Engineer: The target is the transcriptional regulator MraZ from Alphaproteobacteria: MALFLSTYVNKVDKKGRVSVPAPFRTSLGHVTGGGPVELIVFRSLQANALDACSIDFLEQLSLALDNPDMPEDLRDTIETTVFGGSVRLQIDPEGRIIIPEPYLEFAGIGESISFVGRRKTFQLWDPAAFAAHEAQSRDVARANNISLSTVLARTSALARGAS

The starting minibinder is: SDLSGLSPQDQAYVRDAEEGIAGAFDRILEEARRSPLGGEAAREEARRKGRELVADNSEFYSHQAGDNPLLERKLLEAIRDSYEKFLAQ

A model of the two together, with the target as the first chain:
């Protein structure tokens, strides 16, 4: 399973071309100078940003939608926004993608893109917008006393119960 | 190539670009070897694609360098070096 960590900033040209950071390409199975690798991009549900993932992740999401207990409104929303709103981009042998203008406009992306790792996927952000979002996330963590020990304790309790 | 004047991130970017550029030229050569055109026609098509790749990469990587002249120079050198090897094939 792909793992996406860290934040990288690259410039995007007038045609929407941008280098995908080498660590993210490696997580997708791209070999520099090799054959094309597919990247799935869609508009984020919770922010004016883009979500990016492998086809494998999208297939896992598709299987999750088959759960008969899932509310139909939720299923329809995800099918419309994620599946219906996605585009398949090719990472070329040089490690570049071309992002269509409507996606750049949705995310407010101008000259530069922040590639932000999110474990199983990554996101594409306007860098100033991401800086603001990251600062807000830190404020939320402080205000709610969120800590790694609390998160890990909760996980351990769930693991014991789920056996 | 001496990259010591660049930030670590820019050094990594140049090394990655060098591999990608070289790979793109290698793909042109591989396509020419498999071409049903064969012979001089295949070589002429490869030369045309090589010139297009130089133009495209020069535009793209100059833009990527922004206001950093050393980064731009190293990226353009990477294109030139790979193109020279390509022409020697």
């Amino acid at each position: 399973m792909a793992l996406f960590l860290s934040t990288y900033v690259n410039k995007v040209d007038k045609k929407g071309r941008v280098s995908v950071p080498a660590p993210f390409r490696t997580s997708l199975g791209h070999v520099t100078g090799g054959g094309p690798v597919e990247l799935i991009v869609f508009r984020s549900l919770q922010a004016n940003a883009l979500d990016a993932c492998s086809i494998d992740f999208l297939e896992q999401l598709s299987l999750a939608l088959d759960n008969p207990d899932m509310p139909e409104d939720l299923r329809d929303t995800i099918e419309t926004t994620v599946f219906g709103g996605s585009v398949r981009l090719q990472i070329d042998p040089e490690g570049r993608i071309i992002i269509p203008e409507p996606y750049l406009e949705f995310a407010g992306i101008g000259e530069s893109i922040s590639f932000v790792g999110r474990r199983k996927t990554f996101q594409l952000w306007d860098p100033a917008a991401f800086a603001a979002h990251e600062a807000q996330s830190r404020d939320v963590a402080r205000a709610n006393n969120i800590s790694l020990s609390t998160v890990l304790a909760r996980t351990s309790a769930l693991a014991r119960g789920a056996s | 190539s001496d990259l010591s004047g660049l930030s670590p991130q820019d050094q990594a970017y140049v090394r990655d670009a060098e591999e990608g550029i070289a790979g793109a030229f290698d793909r042109i050569l591989e396509e020419a070897r498999r071409s049903p055109l064969g012979g001089e026609a295949a070589r002429e098509e490869a030369r045309r694609k090589g010139r297009e790749l130089v133009a495209d990469n020069s535009e793209f990587y100059s833009h990527q360098a922004g206001d950093n002249p050393l980064l731009e120079r190293k990226l353009l050198e990477a294109i030139r070096d790979s193109y020279e090897k390509f022409l020697a094939q």

Analyst: Every structure here is a computed model, and every outcome a prediction rather than a measurement.

Engineer: The first trial is I21N, in helix 1, where the binder's Ile21 only grazes target Glu94. What happens?

Analyst: It is a poorer predicted binder than the parent, meaning the best design so far, and is dropped. Asn21 makes no lasting target contact, and the contacts alone don't explain the loss.

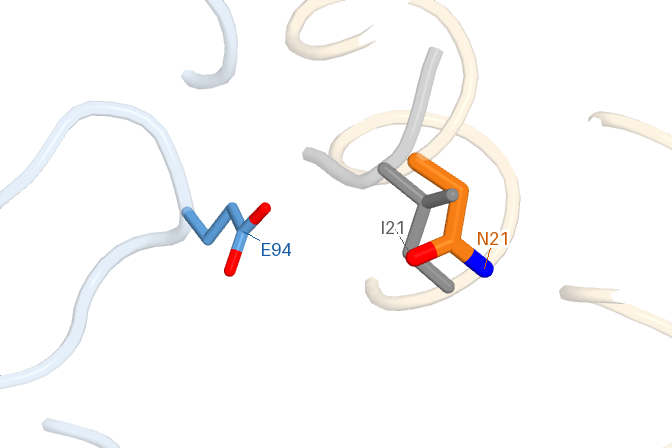
I21N beside target Glu94, with the old side chain gray, the new one orange and target residues blue. These views use one predicted model apiece and draw its polar contacts as dashes; the description keeps to bonds found in a majority of the models.

Engineer: What about E19D? The binder's Glu19 rests against target Thr32.

Analyst: Predicted binding is about unchanged, so the parent stays. The shorter aspartate hardly reaches Thr32, suggesting that this contact matters little.

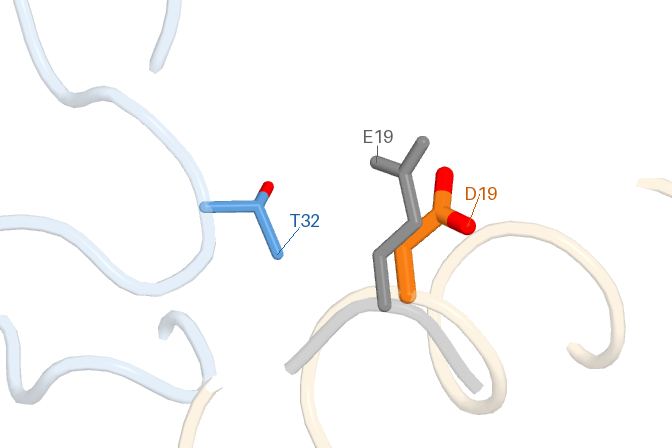
E19D beside target Thr32.

Engineer: N57D+F60I changes helix 2. Asn57 hydrogen-bonds to target Glu94, and Phe60 lies against target Arg17, Val18 and Arg96.

Analyst: That is a large predicted loss, with no reliable placement of the binder. Aspartate may repel Glu94, and isoleucine lacks the ring's broad face, but their effects can't be separated here.

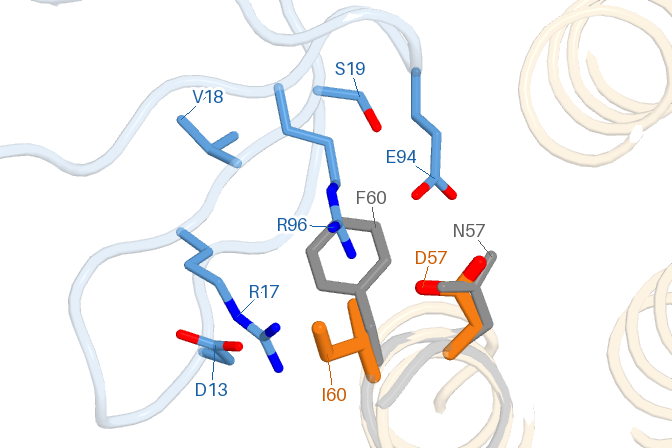
N57D+F60I laid onto the parent's pose, with target Arg17, Val18, Glu94 and Arg96.

Engineer: And G20F+H63F? Gly20 skims target Thr32, Pro93 and Glu94. His63, in helix 2, touches target Asp13 and hydrogen-bonds to the backbone of target Val12.

Analyst: The calculation rates it level with the parent, which stays. Phe20 covers target Arg25, Thr32 and Pro93 through Gly95, while Phe63 meets target Lys11 through Asp13 and Glu111. Polar contacts also form elsewhere, but binder Ala24 leaves target Glu94 and binder Asp56 loses its salt bridge to target Arg96, so gains and losses may cancel.

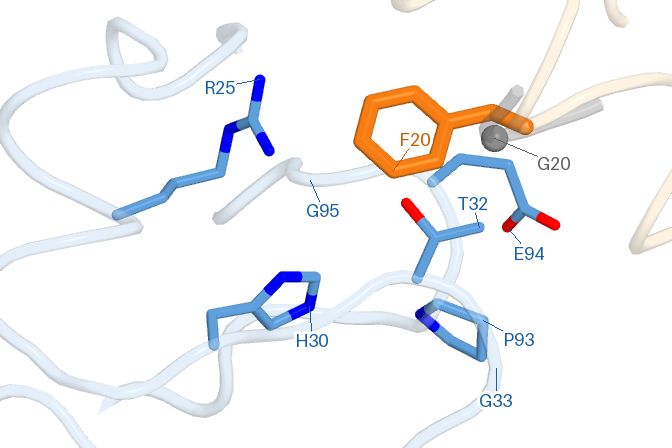
G20F with target Arg25, Thr32, Pro93, Glu94 and Gly95.

Engineer: How does N57M fare, replacing the asparagine that bonds to target Glu94?

Analyst: It is expected to be a weaker binder. Met57 only brushes Glu94, so in this parent it seems to surrender a hydrogen bond for little packing in return.

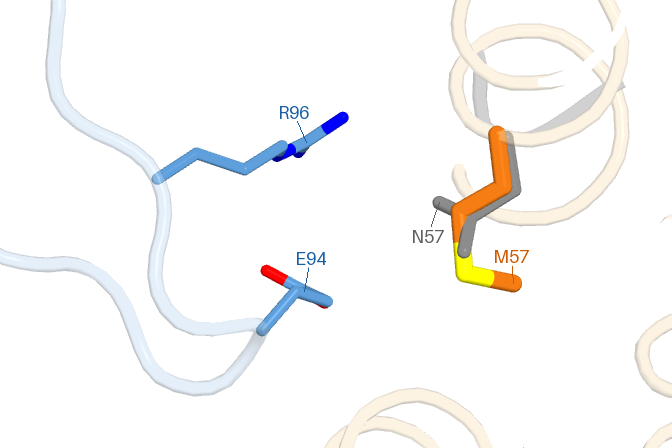
N57M with target Glu94 and Arg96.

Engineer: Next is G20Y+A24Y, in helix 1. Gly20 sits lightly by target Thr32, Pro93 and Glu94, and Ala24 contacts that same glutamate.

Analyst: The calculation strongly disfavors it and finds no convincing bound arrangement. Two bulky rings a helical turn apart may crowd this target loop.

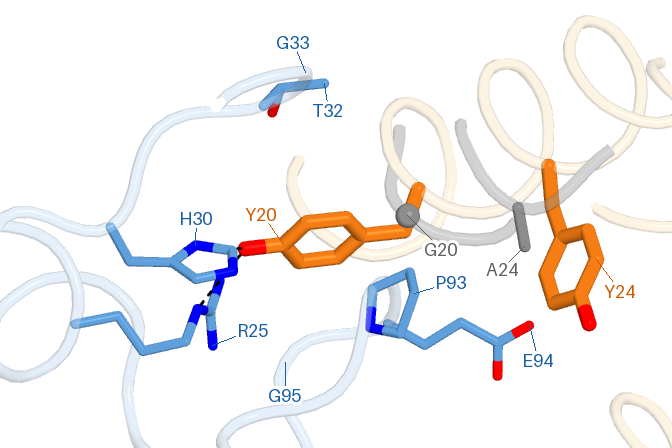
G20Y+A24Y with target Arg25, Thr32, Pro93 and Glu94.

Engineer: What of R27V+Q64N? Arg27, in helix 1, touches target Pro93 and bonds to the backbone of target Gly34. Gln64, in helix 2, leans on target Lys11 and bonds to its backbone.

Analyst: It is a predicted loss. Val27 meets target Gly33 and Pro93, and Asn64 still touches Lys11, but both backbone hydrogen bonds vanish, perhaps because valine cannot make the bond and asparagine falls short. Binder Tyr13 also loses target Ser19.

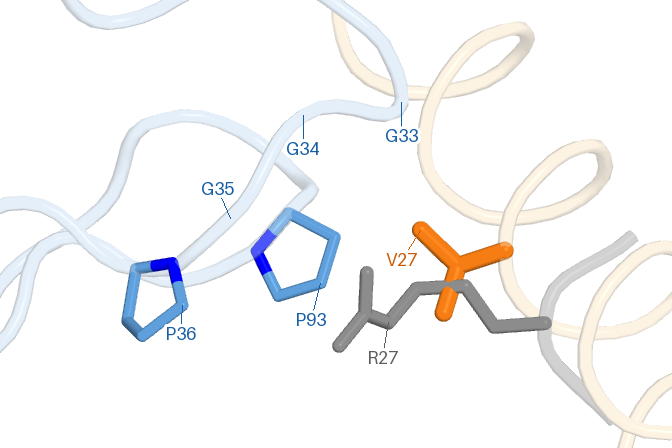
R27V with target Gly33, Gly34 and Pro93.

Engineer: And I21R, at the isoleucine that grazes target Glu94?

Analyst: By the model, it is far less likely to bind, and its placement is uncertain. An opposite charge near Glu94 is apparently not enough, though no contacts reveal why.

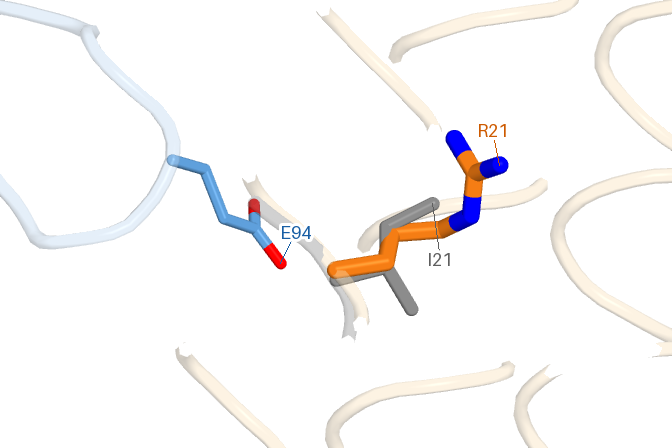
I21R beside target Glu94.

Engineer: F60L replaces the ring lying against target Arg17, Val18 and Arg96. What follows?

Analyst: A much poorer predicted binder, without a dependable pose, so the starting design remains the parent. Leucine is hydrophobic too, which suggests that the arginines favor a flat aromatic face.

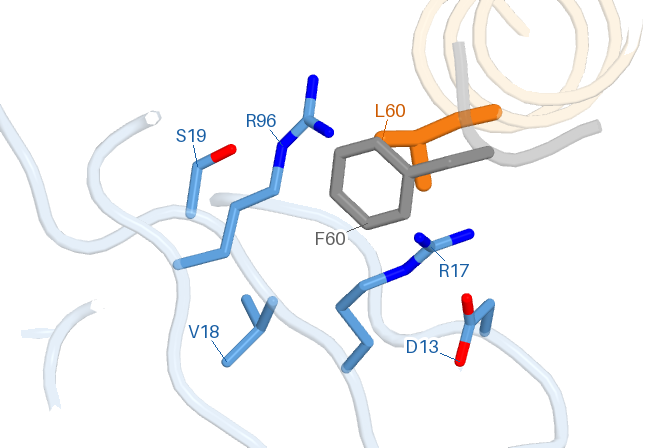
F60L with target Arg17, Val18 and Arg96.

Engineer: How about R27V+H63V? Arg27 and His63 bond to the target backbone at Gly34 and Val12, and touch target Pro93 and Asp13, respectively.

Analyst: This is a predicted gain and becomes the parent. Val27 just brushes Pro93, and Val63 rests on Asp13. Those backbone bonds appear dispensable, but the contacts don't explain the gain or say which swap supplies it.

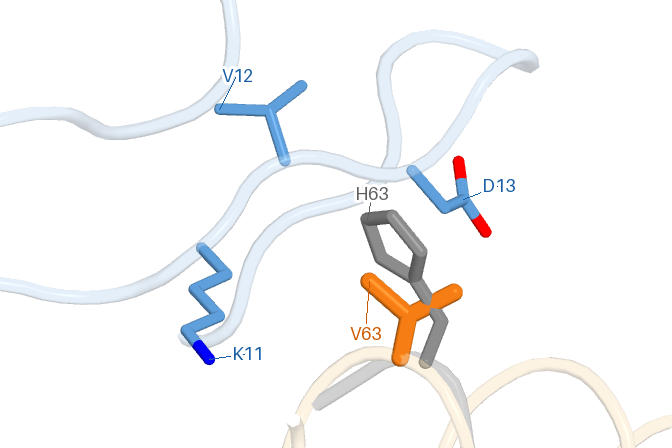
H63V with target Lys11, Val12 and Asp13.

Engineer: Now G20L+I21N. Both old residues lightly touch target Glu94, and Gly20 also skims target Thr32 and Pro93.

Analyst: The calculation favors it, and both swaps carry forward. Leu20 settles against target Arg25 and Glu94, while Asn21 stays marginal. Binder Asn57 and Gln64 gain hydrogen bonds to target Arg96 and Asn10, respectively. Binder Asp56 no longer sits close to the like-charged Glu94, though binder Glu59 loses a salt bridge to target Lys15. Leucine filling a gap is a plausible cause, since I21N alone was disfavored earlier, but G20L is not tested by itself.

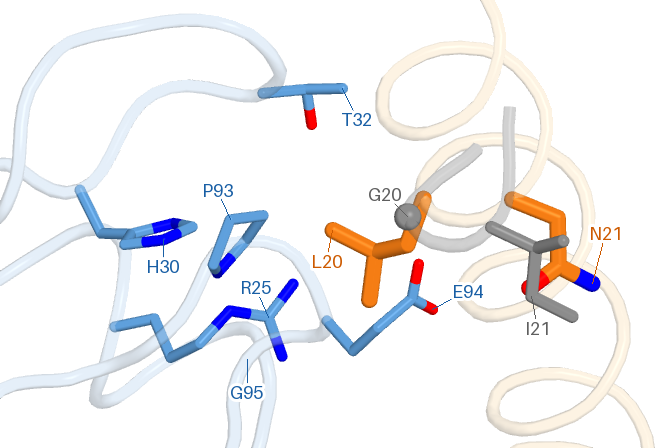
G20L+I21N with target Arg25, Thr32, Pro93 and Glu94.

Engineer: What does N57E+V63F do? Asn57 now bonds to target Glu94 and Arg96, and Val63 touches target Asp13.

Analyst: It is expected to bind more weakly. Glu57 forms a salt bridge with Arg96 but sits close to Glu94, and that repulsion may outweigh the bridge. Phe63 spreads over target Lys11 through Asp13. Binder Asp56 loses its bridge to Arg96, and binder Phe60 and Gln64 lose target Val18 and Asn10, respectively.

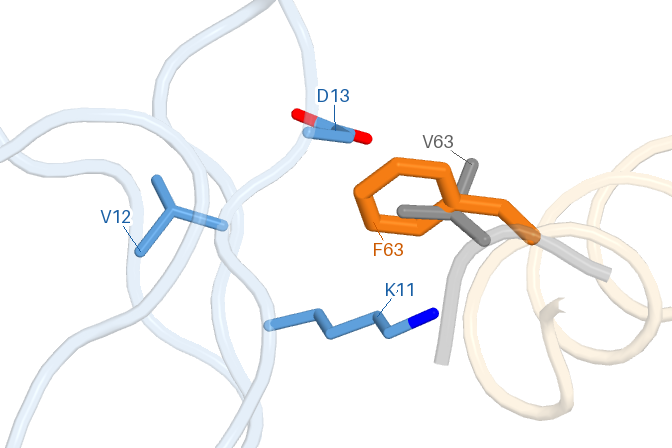
V63F with target Lys11, Val12 and Asp13.

Engineer: And N57Y+Q64Y? Asn57 bonds to target Glu94 and Arg96, and Gln64 to target Asn10 and the Lys11 backbone.

Analyst: The predicted loss is large, and no trustworthy complex emerges. Either tyrosine could be too bulky for its site.

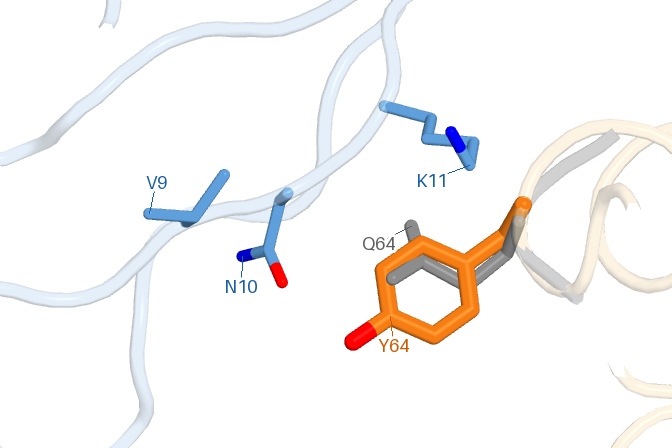
Q64Y laid onto the parent's pose, with target Val9, Asn10 and Lys11.

Engineer: What about N57M on this parent, where Asn57 bonds to both target Glu94 and Arg96?

Analyst: It is a better predicted binder and becomes the parent. Met57 lies against both residues. Binder Leu20, Ala24 and Gln64 add packing against target Gly95, Glu94 and Lys11, respectively, although the bond to target Asn10 goes. The same swap was disfavored earlier, so the intervening changes probably let methionine pack well enough to replace the hydrogen bonds.

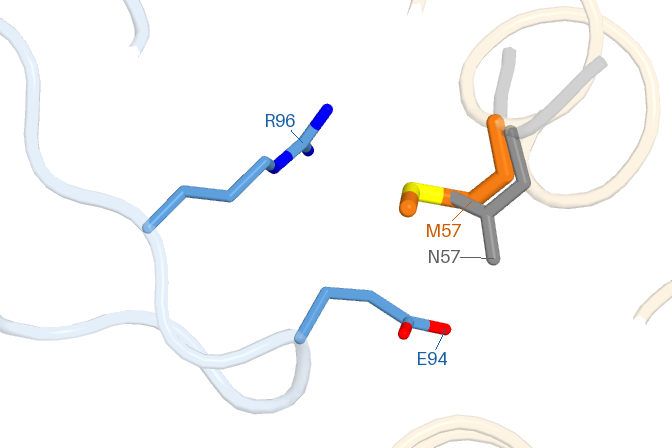
N57M with target Glu94 and Arg96.

Engineer: Next is L53K+V63F, in helix 2. Leu53 contacts target Glu94, and Val63 target Asp13.

Analyst: The model finds it less likely to bind. Lys53 adds a salt bridge to Glu94, and Phe63 covers target Lys11 through Asp13, so the contacts offer no clear reason. Pulling a charged lysine out of water may cost more than its bridge returns, but either swap could be responsible.

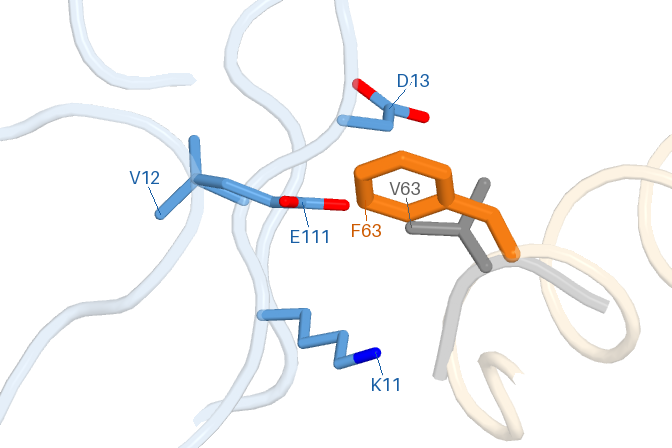
V63F with target Lys11, Val12, Asp13 and Glu111.

Engineer: How does D56W+M57Q fare? Asp56 forms salt bridges with target Arg17 and Arg96, and Met57 lies against target Glu94 and Arg96.

Analyst: It is expected to be a far weaker binder. Gln57 hydrogen-bonds to Glu94 and Arg96, but Trp56 finds no stable partner, and the packing gained elsewhere with methionine disappears. Losing the acid that pairs with the arginines is a likely contributor, though it isn't isolated.

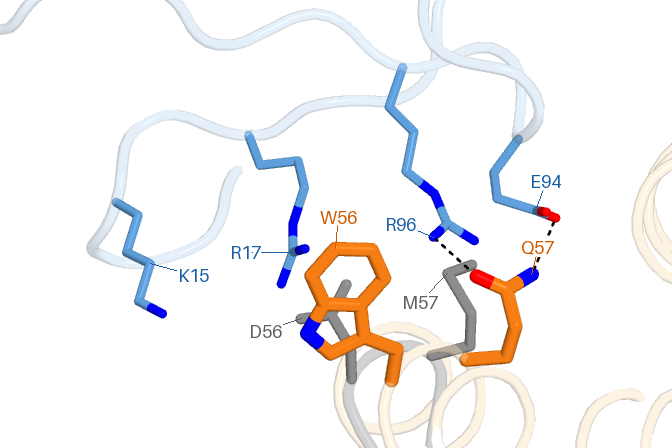
D56W+M57Q with target Lys15, Arg17, Glu94 and Arg96.

Engineer: And F60Y+V63F? Phe60 sits against target Arg17, Val18 and Arg96, and Val63 against target Asp13.

Analyst: The calculation disfavors the pair. Tyr60 keeps both arginines and hydrogen-bonds to target Ser19, but leaves Val18. Phe63 again covers target Lys11 through Asp13, while binder Gln64 loses its packing against Lys11. The hydroxyl may shift the ring, or Phe63 may disturb its neighbor.

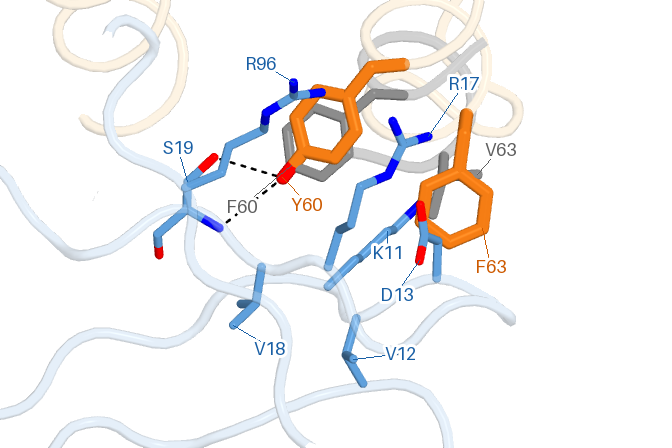
F60Y+V63F with target Lys11, Asp13, Arg17, Val18, Ser19 and Arg96.

Engineer: What about V63S, at the valine resting on target Asp13?

Analyst: Predicted binding is much the same, so valine stays. Ser63 only skims target Lys11 and Asp13, while binder Glu59 regains its salt bridge to target Lys15. Either packing here matters little, or the bridge compensates.

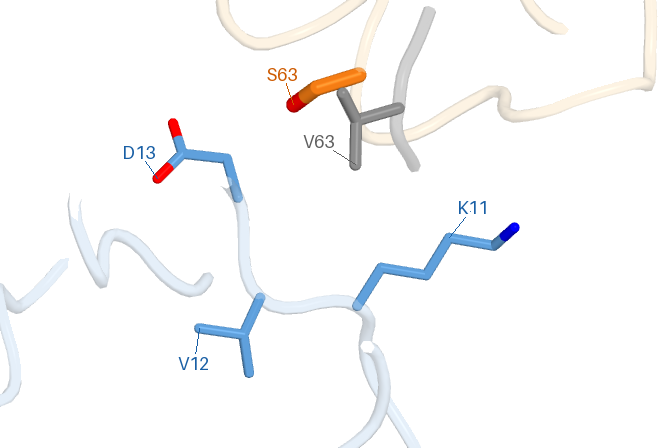
V63S with target Lys11, Val12 and Asp13.

Engineer: Which design comes out best overall?

Analyst: The one carrying G20L+I21N+R27V+N57M+H63V, a far better predicted binder than the start, with a confidently modelled interface: SDLSGLSPQDQAYVRDAEELNAGAFDVILEEARRSPLGGEAAREEARRKGRELVADMSEFYSVQAGDNPLLERKLLEAIRDSYEKFLAQ

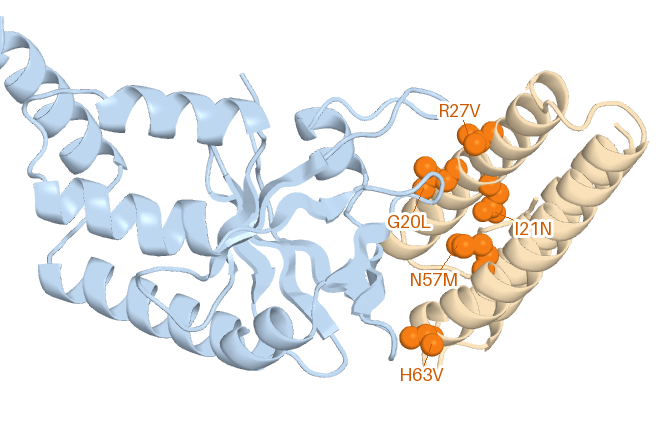
The final complex, with the target pale blue, the binder pale orange and side chains that differ from the start as orange spheres.

Engineer: So what does this target want from a binder?

Analyst: The predictions favor phenylalanine at binder position 60, against target Arg17, Val18 and Arg96, with aspartate at 56 pairing with those arginines. Around target Glu94, they favor nonpolar packing from binder Leu20, Ala24, Leu53 and Met57, although methionine helps only with the earlier swaps in place. The favored design also keeps polar links from binder Tyr13, Asp16 and Gln64 to target Ser19, Arg25 and the Lys11 backbone, respectively. Valine or serine suffices at binder position 63.

On the binder, the predictions argue against leucine at 60 and arginine at 21. With less certainty, because the swaps come in pairs, they also disfavor acids at 57, replacing Asp56, and tyrosines at 20 and 24 or at 57 and 64. Phe63 repeatedly adds contacts without appearing in any predicted gain, so touching more of the target is not enough.